# Mutating a minibinder against a serine-type D-Ala-D-Ala carboxypeptidase

The target, a serine-type D-Ala-D-Ala carboxypeptidase from the Terrabacteria group (possibly one domain of it): MSRLGEEAKPPTNGHFRIGSNIKTFTSTVMLQLVAEGRIGLDEPAVDYLPEFGLDRRITVRMLLQHTSGVFNFTGEYYEDGTVMPGIPWQGQEWVDNRFKTYRPEELVRLALSKPVRFEPGTDWSYSNTNYVLARLLIEKVTGSSLAEEMQRLILL

The starting minibinder: MKIKFKDSKNFSPEQRIQYKITKRIYKIAKKLAKKNKDFSDVAEDFFKMFFKLYFKNSDAIIEFPLD

Folding the sequences together gives this model.
């Protein structure tokens, strides 16, 4: 079976193990910042991170819970059978590009150039893009790296 | 929010490392959730998804009691 088909279906594929643990870090840091009053969980993400022009209906909560509808930069499988590729992650194209470093902003811009999966808050679809946005939002609000915020959280 | 962590004979070395790290992060999230039920719901969603994606080929048992 093609990995694109498996990647298009929500929580059916364990092949995202690299970076999966970072998502529990990111979510926990986000919840700490909400508890500190520095971020509103139901506020528009665009109010914290305006440079990408996100739909104002996308909340911080939707990023954490995968209900934003934003394209997954690793590729998507749409309901009508359409397959829309993202960055290379398998096959010969991946081999040809395996040393390329992707900046977080590049990944977000690629994802936002693609059709959304659904209107914000109306469905669920796993998207790595949600957690890149969450990381960038954390870094913007705190002026610190995610790693630094995680260290601070551990010492609390 | 209560997640019961069960070690598995079938964890790969990488799964064992991730299991240990996830347990540590879960303790922190549980602390935050004690003070806000809304955090518990959000935290439960991402730990459930992480365990389903990462441990789908293991006999680990994850319990999410209602509260």
């Amino acid at each position: 079976m093609s990995r694109l088909g498996e990647e298009a279906k929500p929580p059916t594929n364990g092949h995202f193990r690299i970076g999966s643990n970072i998502k529990t870090f990111t979510s926990t840091v986000m919840l700490q910042l909400v508890a500190e009053g520095r971020i509103g969980l139901d506020e528009p993400a665009v109010d914290y991170l305006p440079e990408f022009g996100l739909d104002r209906r996308i909340t911080v909560r939707m990023l954490l819970q995968h209900t934003s509808g934003v394209f997954n930069f690793t590729g998507e499988y749409y309901e009508d059978g359409t397959v829309m590729p993202g960055i290379p992650w398998q096959g010969q194209e991946w081999v040809d590009n395996r040393f390329k470093t992707y900046r977080p902003e590049e990944l977000v811009r690629l994802a936002l150039s693609k059709p959304v999966r659904f209107e914000p808050g109306t469905d669920w679809s796993y998207s790595n893009t949600n957690y890149v946005l969450a990381r960038l939002l954390i870094e913007k609000v705190t002026g610190s790296s995610l790693a630094e915020e995680m260290q601070r959280l551990i010492l609390l | 929010m209560k997640i019961k962590f069960k070690d598995s004979k079938n964890f790969s070395p990488e799964q064992r490392i991730q299991y240990k790290i996830t347990k540590r992060i879960y303790k922190i999230a549980k602390k935050l959730a004690k003070k806000n039920k809304d955090f518990s719901d959000v935290a439960e969603d991402f730990f459930k998804m992480f365990f389903k994606l990462y441990f789908k080929n293991s006999d680990a048992i994850i319990e999410f009691p209602l509260d």

All structures here are computed, so read every effect on binding as a prediction rather than a measurement.

## Trial 1: E14L, V42W, Y54D

The sequence containing E14L, V42W and Y54D is predicted to bind more loosely than the start. The binder gains a leucine on helix 1, and a bulky ring and a negative charge on helix 2. Neither design docks reliably, so contacts cannot explain the drop. The start remains the incumbent.

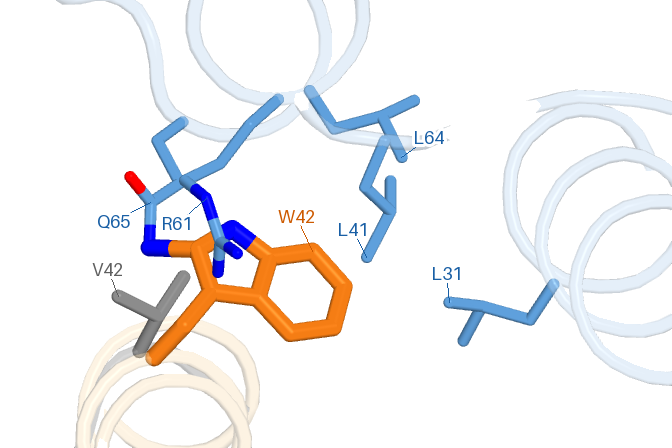
V42W near target L31, R61 and Q65, with the old binder overlaid on the new pose, the old side chain gray, the new one orange and target residues blue. Only one of the repeated predictions is pictured each time, with dashes for its possible hydrogen bonds; the text goes by what most predictions agree on, which may be fewer bonds.

## Trial 2: T22E, M49V, L53Y

If T22E, M49V and L53Y are tested, the model expects them to come out behind the incumbent. They add an acid to helix 1, and shorten one greasy side chain and enlarge another on helix 2. The placement is still uncertain, and the mutations are dropped.

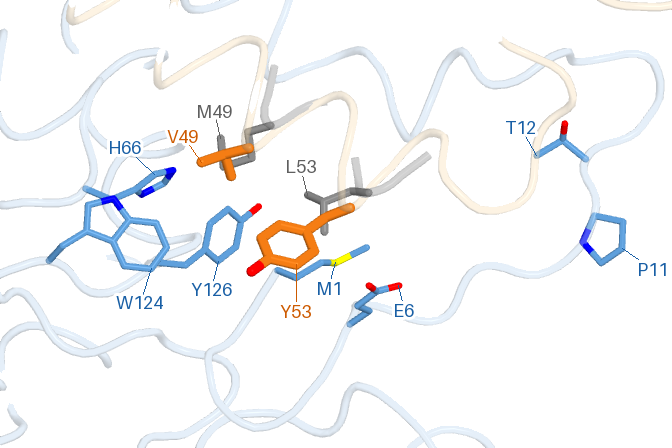
M49V and L53Y with target H66, W124 and Y126.

## Trial 3: R24N, A43Q, Y54M

R24N, A43Q and Y54M: a worse predicted binder. Amides replace a positive charge and a methyl group, and a flexible chain replaces a ring. There is no trustworthy interface to interpret, and the start stays.

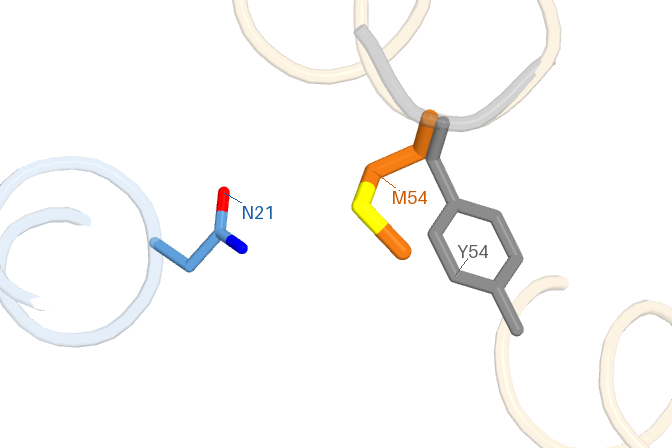
Y54M beside target N21, with the old binder overlaid on the new pose.

## Trial 4: Q18L, K31N, F50W

In the modeling, Q18L, K31N and F50W appear to compromise binding. Adding hydrophobic bulk at binder positions 18 and 50 while removing a charge at 31 still yields no convincing complex. None is kept.

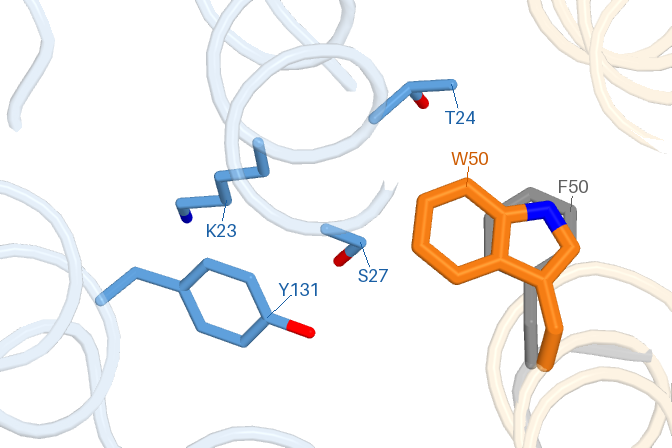
F50W among target K23, T24, S27 and Y131, with the old binder overlaid on the new pose.

## Trial 5: T22F, I25L

With T22F and I25L, predicted binding gets much better, and a credible pose appears. On helix 1, the binder's F22 rests against target T24, while its L25 nestles among target T24, F25 and T28.

Both mutations remove a side chain that branches right next to the backbone, which generally makes a helix more stable. Together they also offer a greasy surface to the target's threonine methyls and phenyl ring. Either effect could matter, and the credit cannot be split. This is the new incumbent.

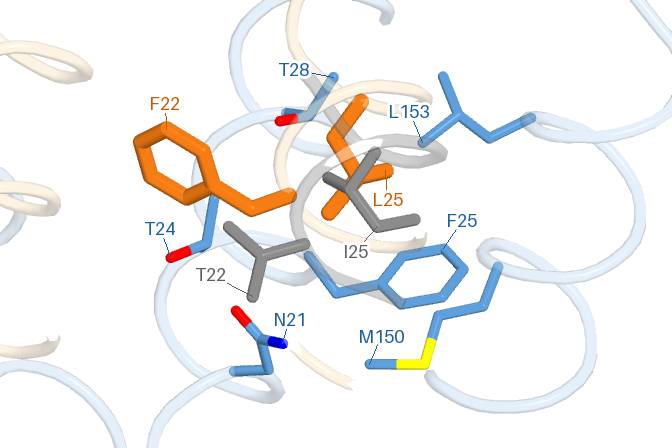
T22F and I25L with target T24, F25 and T28.

## Trial 6: R24V, Y54F, F55W

Due to R24V, Y54F and F55W, the modeled interaction is badly undermined, and the pose becomes unreliable. In the incumbent, binder R24 hydrogen-bonds to the backbone of target I154, which a valine side chain cannot do. Binder Y54 lies against target F16 and S20, and F55 has no lasting contact. The lost arginine and the lost tyrosine hydroxyl are both suspects. All three mutations are discarded.

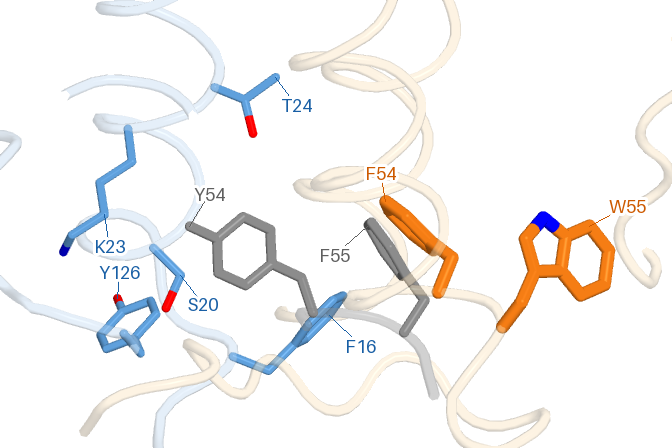
Y54F and F55W near target F16, S20 and Y126, with the variant overlaid on the incumbent's pose.

## Trial 7: F39Y, F47W

The sequence containing F39Y and F47W is predicted to bind far more loosely. Binder F39 covers target L31, V34 and A35, whereas tyrosine keeps only L31, plausibly because its hydroxyl suits that nonpolar patch poorly. W47 meets target T24 just as F47 does, so any cost there is less visible. The incumbent holds.

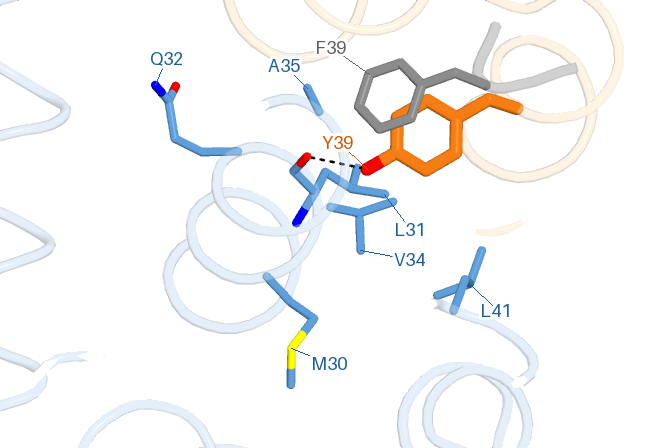
F39Y with target L31, V34, A35 and L41.

## Trial 8: F46V, F50N, Y54L

If F46V, F50N and Y54L are tested, they should come out ahead of the incumbent, by the model's reckoning. Three rings on helix 2 shrink, and the pose shifts. Binder V46 keeps target L64 but gives up L31 and Q65. Binder N50 sits by target K23 and T24 instead of T24, S27 and Y131, and binder L54 trades target F16 for N21 while keeping S20.

Elsewhere, binder D38 gains a salt bridge to target R61, though it also nears the like-charged target D42. Binder V42 reaches target R61, and binder L53 leaves target W124. Smaller side chains may let the helix seat more comfortably. All three are carried forward.

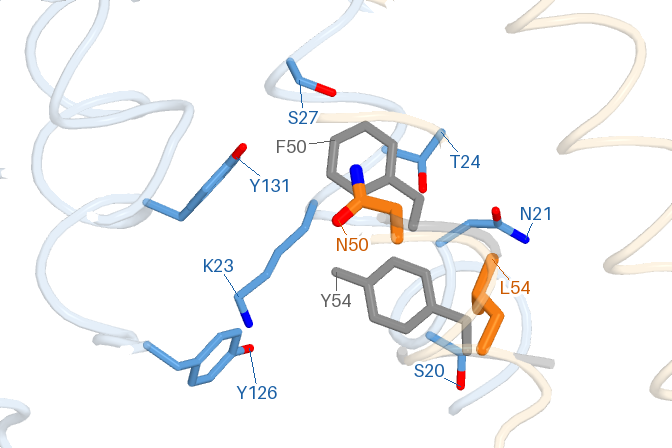
F50N and Y54L with target S20, N21, K23 and T24.

## Trial 9: I17D, R24Y

I17D and R24Y: essentially no change in predicted binding. Binder position 17 stays clear of the target either way. Binder Y24 keeps the hydrogen bond to the backbone of target I154 and also leans on that residue, so arginine's charge seems dispensable. The incumbent is retained.

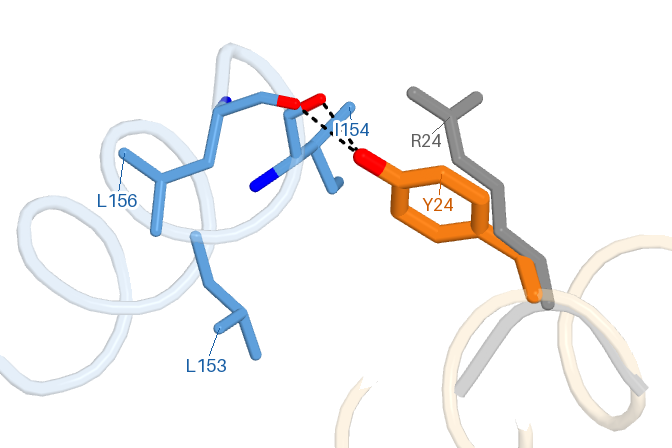
R24Y with target L153, I154 and L156.

## Trial 10: I17V, N50D

In the modeling, I17V and N50D appear roughly neutral. Binder position 17 again makes no lasting contact. Binder D50 adds a hydrogen bond to target T24 but loses K23, and in the shifted pose binder L54 leaves target N21. The gain and losses may cancel, and neither mutation is adopted.

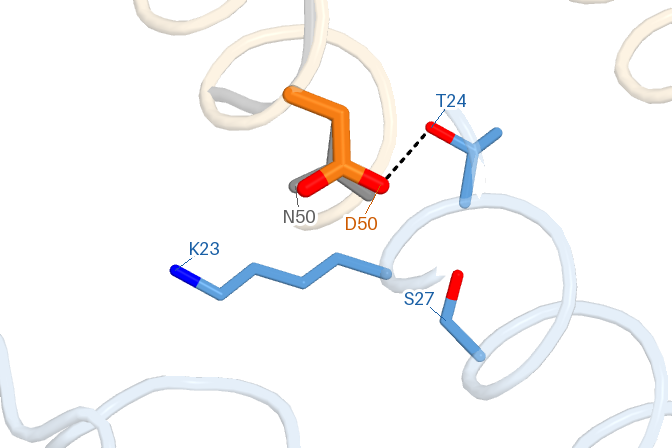
N50D with target K23, T24 and S27.

## Trial 11: F47K, K52R, L54F

When it comes to F47K, K52R and L54F, predicted binding gets much worse, and no dependable pose survives. Lysine puts a charge where binder F47 meets target T24, and a ring returns where binder L54 fits against target S20 and N21. Either seems a likelier cause than the mild swap at binder K52, which has no regular partner. The set is rejected.

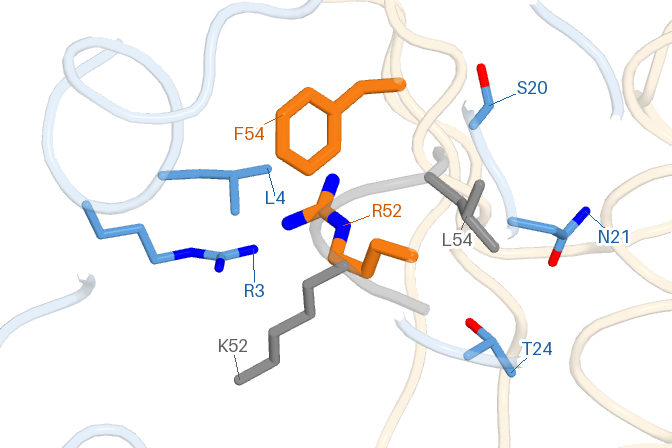
K52R and L54F near target R3, S20 and N21, with the variant overlaid on the incumbent's pose.

## Trial 12: I21L, L53Q

With I21L and L53Q, the modeled interaction is largely undisturbed, although the pose moves. Binder L21 keeps target F25 and adds N21. Binder Q53 lies against target Y126 as the leucine does, suggesting that this position tolerates a polar side chain. The incumbent stays.

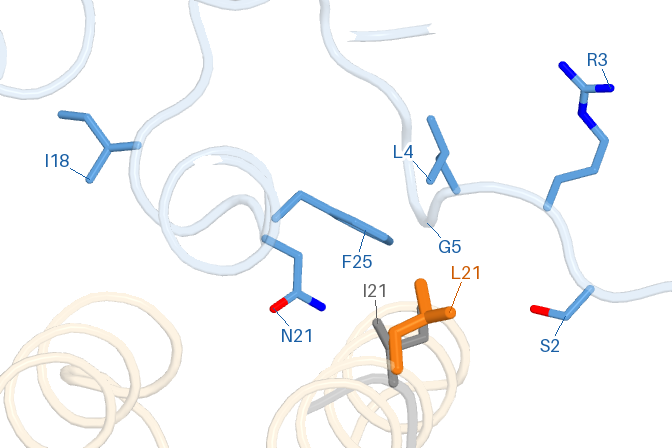
I21L with target N21 and F25.

## Trial 13: F22W, A43Y, F47A

The sequence containing F22W, A43Y and F47A is predicted to bind far more loosely, with no reliable pose. Both binder phenylalanines touching target T24 change, one growing and the other shrinking to a methyl. Binder A43, which only grazes target L31, becomes a large ring. Crowding, a cavity or both could be responsible, and nothing is kept.

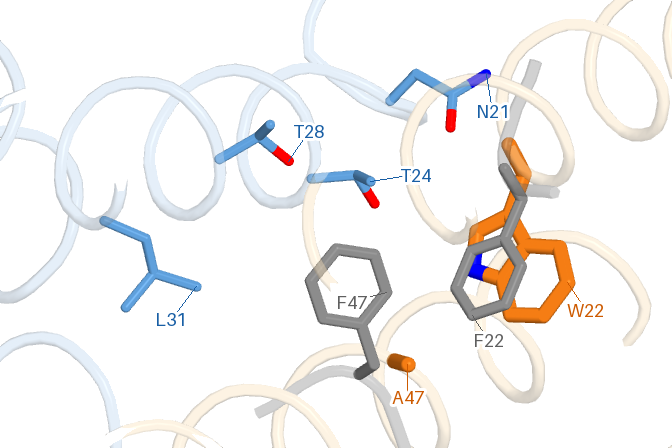
F22W and F47A with target N21, T24, T28 and L31.

## Trial 14: I17L, R24K, F47V

If I17L, R24K and F47V are tested, they are expected to fall behind the incumbent. Binder L17 just brushes target N21, binder K24 hydrogen-bonds to the backbone of target L153 instead of I154, and binder V47 no longer reaches target T24.

The pose shifts: binder F22 also leaves T24, and binder L25 exchanges target T24 and F25 for S27. New contacts from binder I28 to target L31 and Q32 apparently do not make up for uncovering T24. The incumbent stands.

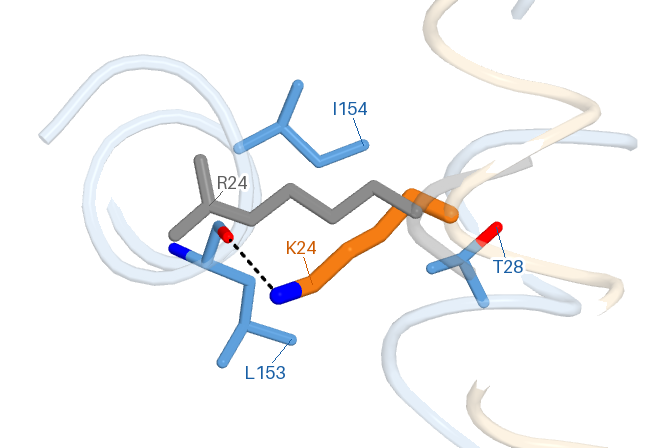
R24K with target L153 and I154, with the old binder overlaid on the new pose.

## Trial 15: I21V, F39L, L53E

I21V, F39L and L53E: a better predicted binder. Binder V21 touches target N21 as well as F25. Binder L39 reaches target L31, V34, A35 and L41, where the incumbent's phenylalanine meets only L31 and A35, and binder A43 settles against L31 too. Binder E53 stays beside target Y126, now hydrogen-bonding to it, and forms a salt bridge with target K23.

Similar changes at 21 and 53 are neutral in trial 12, which points toward the leucine's fit or the glutamate's charge without isolating either. All three enter the new incumbent.

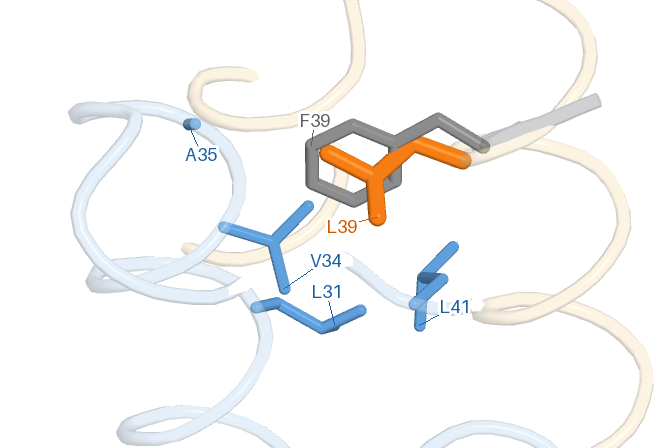
F39L with target L31, V34, A35 and L41.

## Trial 16: S12A, L25H, L32G

In the modeling, S12A, L25H and L32G appear to compromise binding. Binder position 12, in a loop, stays off the interface. Binder H25 keeps target T24, F25 and T28 and adds M150, but brings a polar ring to a fairly greasy site. Binder G32 only skims target Q32 and A35, where leucine rests on L31 and Q32, and glycine may also loosen the helix.

Binder F22 leaves target T24, and the hydrogen bonds from binder Q18 to target N21 and from binder R24 to target I154 vanish. The variant is dropped.

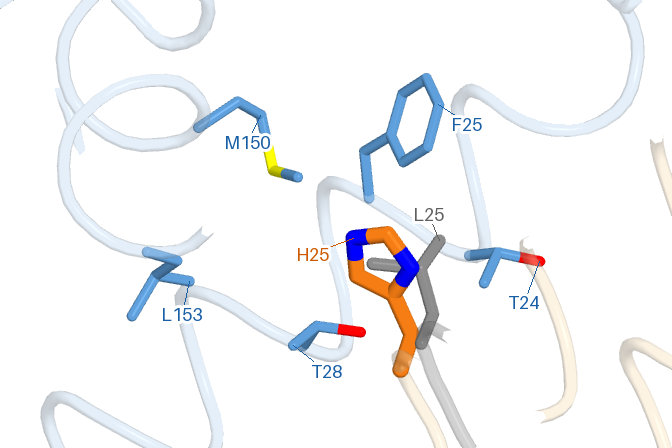
L25H with target T24, F25, T28 and M150.

## Trial 17: L32I, D41G

With L32I and D41G, predicted binding stays about where it was. Binder I32 preserves the contacts with target L31 and Q32, and binder position 41 has none to lose. Binder N36 and V42 pick up target A35 and L41, respectively, and binder D38 moves away from target D42. Against that, binder L25 loses target T28 and binder R24 loses its hydrogen bond, which evidently is not essential. The incumbent is unchanged.

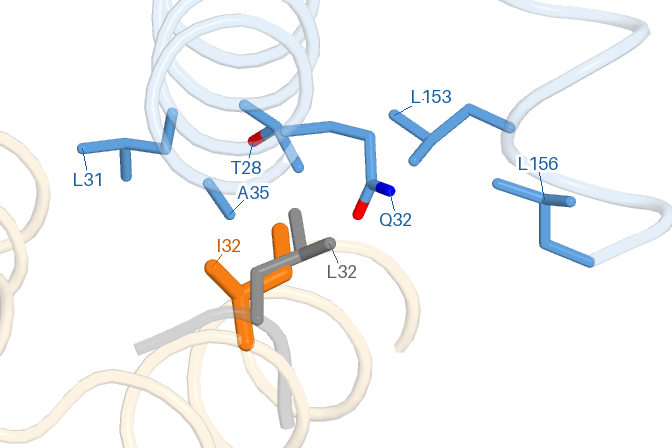
L32I with target L31, Q32 and A35.

## Trial 18: L25I, L39Q, M49F

Due to L25I, L39Q and M49F, the modeled interaction is severely undermined. Binder I25 touches the same residues as the leucine, so contacts reveal no cost there. Polar Q39 on the binder keeps only target V34, and binder F49 retains target Q65 and W124 but loses H66. Binder V46 gains target S27, while binder L32 and A43 both leave target L31. Giving up that hydrophobic patch is a likely cause, and the mutations are discarded.

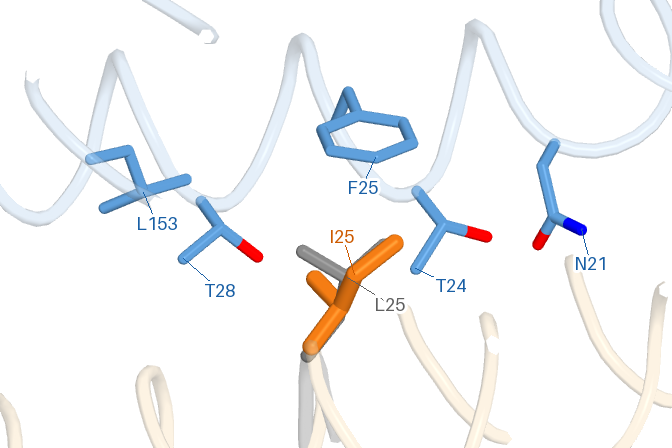
L25I with target T24, F25 and T28.

## Trial 19: E14L, F22Q, L39V

The sequence containing E14L, F22Q and L39V is predicted to bind far more loosely. Binder L14 loses the glutamate's faint contact with target R17. Binder Q22 hydrogen-bonds to target N21 and T24, but lacks the ring's greasy surface. Binder V39 holds target L31 and V34 yet falls short of A35 and L41.

In the shifted pose, binder L25 gains target M150, and binder N50 gains target T24 and a hydrogen bond to Y131. Binder Q18 and V21 lose their links to target N21, and binder R24 its bond to target I154. The new hydrogen bonds seem a poor trade for hydrophobic fit, and the incumbent remains.

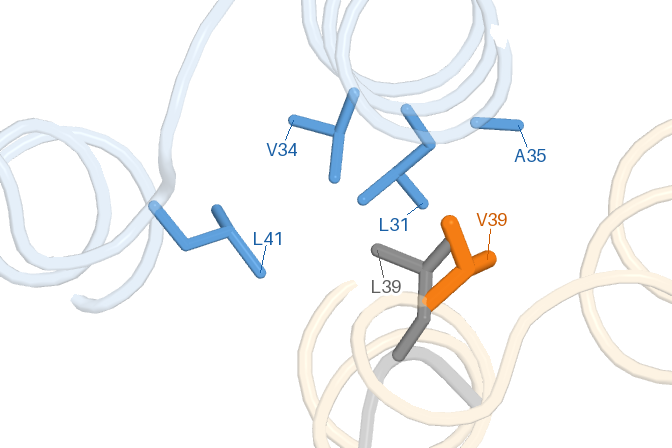
L39V with target L31, V34, A35 and L41.

## The final design

The best design overall comes from trial 15 and carries I21V, T22F, I25L, F39L, F46V, F50N, L53E and Y54L. It has a confidently modeled interface and is predicted to bind far better than the start.

Its sequence: MKIKFKDSKNFSPEQRIQYKVFKRLYKIAKKLAKKNKDLSDVAEDVFKMNFKELFKNSDAIIEFPLD

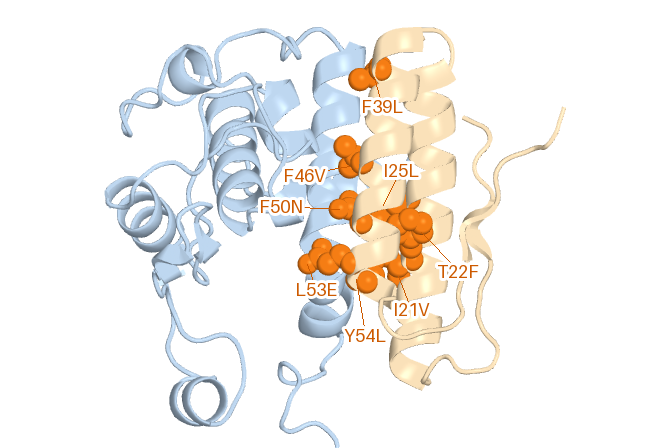
The whole final complex, with the target pale blue, the binder pale orange and side chains that differ from the start as orange spheres.

## What this target wants from a binder

Because the mutations come in groups, these preferences are inferences. The predictions favor hydrophobic cover for target T24, F25 and T28, supplied by binder F22, L25 and F47 with a small aliphatic residue at 21. Every variant that replaces one of those first three fares worse.

They also favor aliphatic side chains on the patch formed by target L31, V34, A35 and L41. Leucine fits best at binder position 39, supported by leucine or isoleucine at 32 and alanine at 43.

Along the rest of binder helix 2, modest size is preferred: valine at 46 against target L64, asparagine or aspartate at 50, and leucine at 54 against target S20 and N21. Binder M49 spans target Q65, H66 and W124. Polar pairings complete the interface, with binder E53 meeting target K23 and Y126, binder D38 meeting target R61, and binder D45 meeting target Q65. Binder position 24 accepts arginine or tyrosine beside the backbone of target I154.

The predictions argue against polar or shorter side chains at binder position 39, glycine at 32, phenylalanine at 54, and exchanging the rings around target T24 for polar or small residues.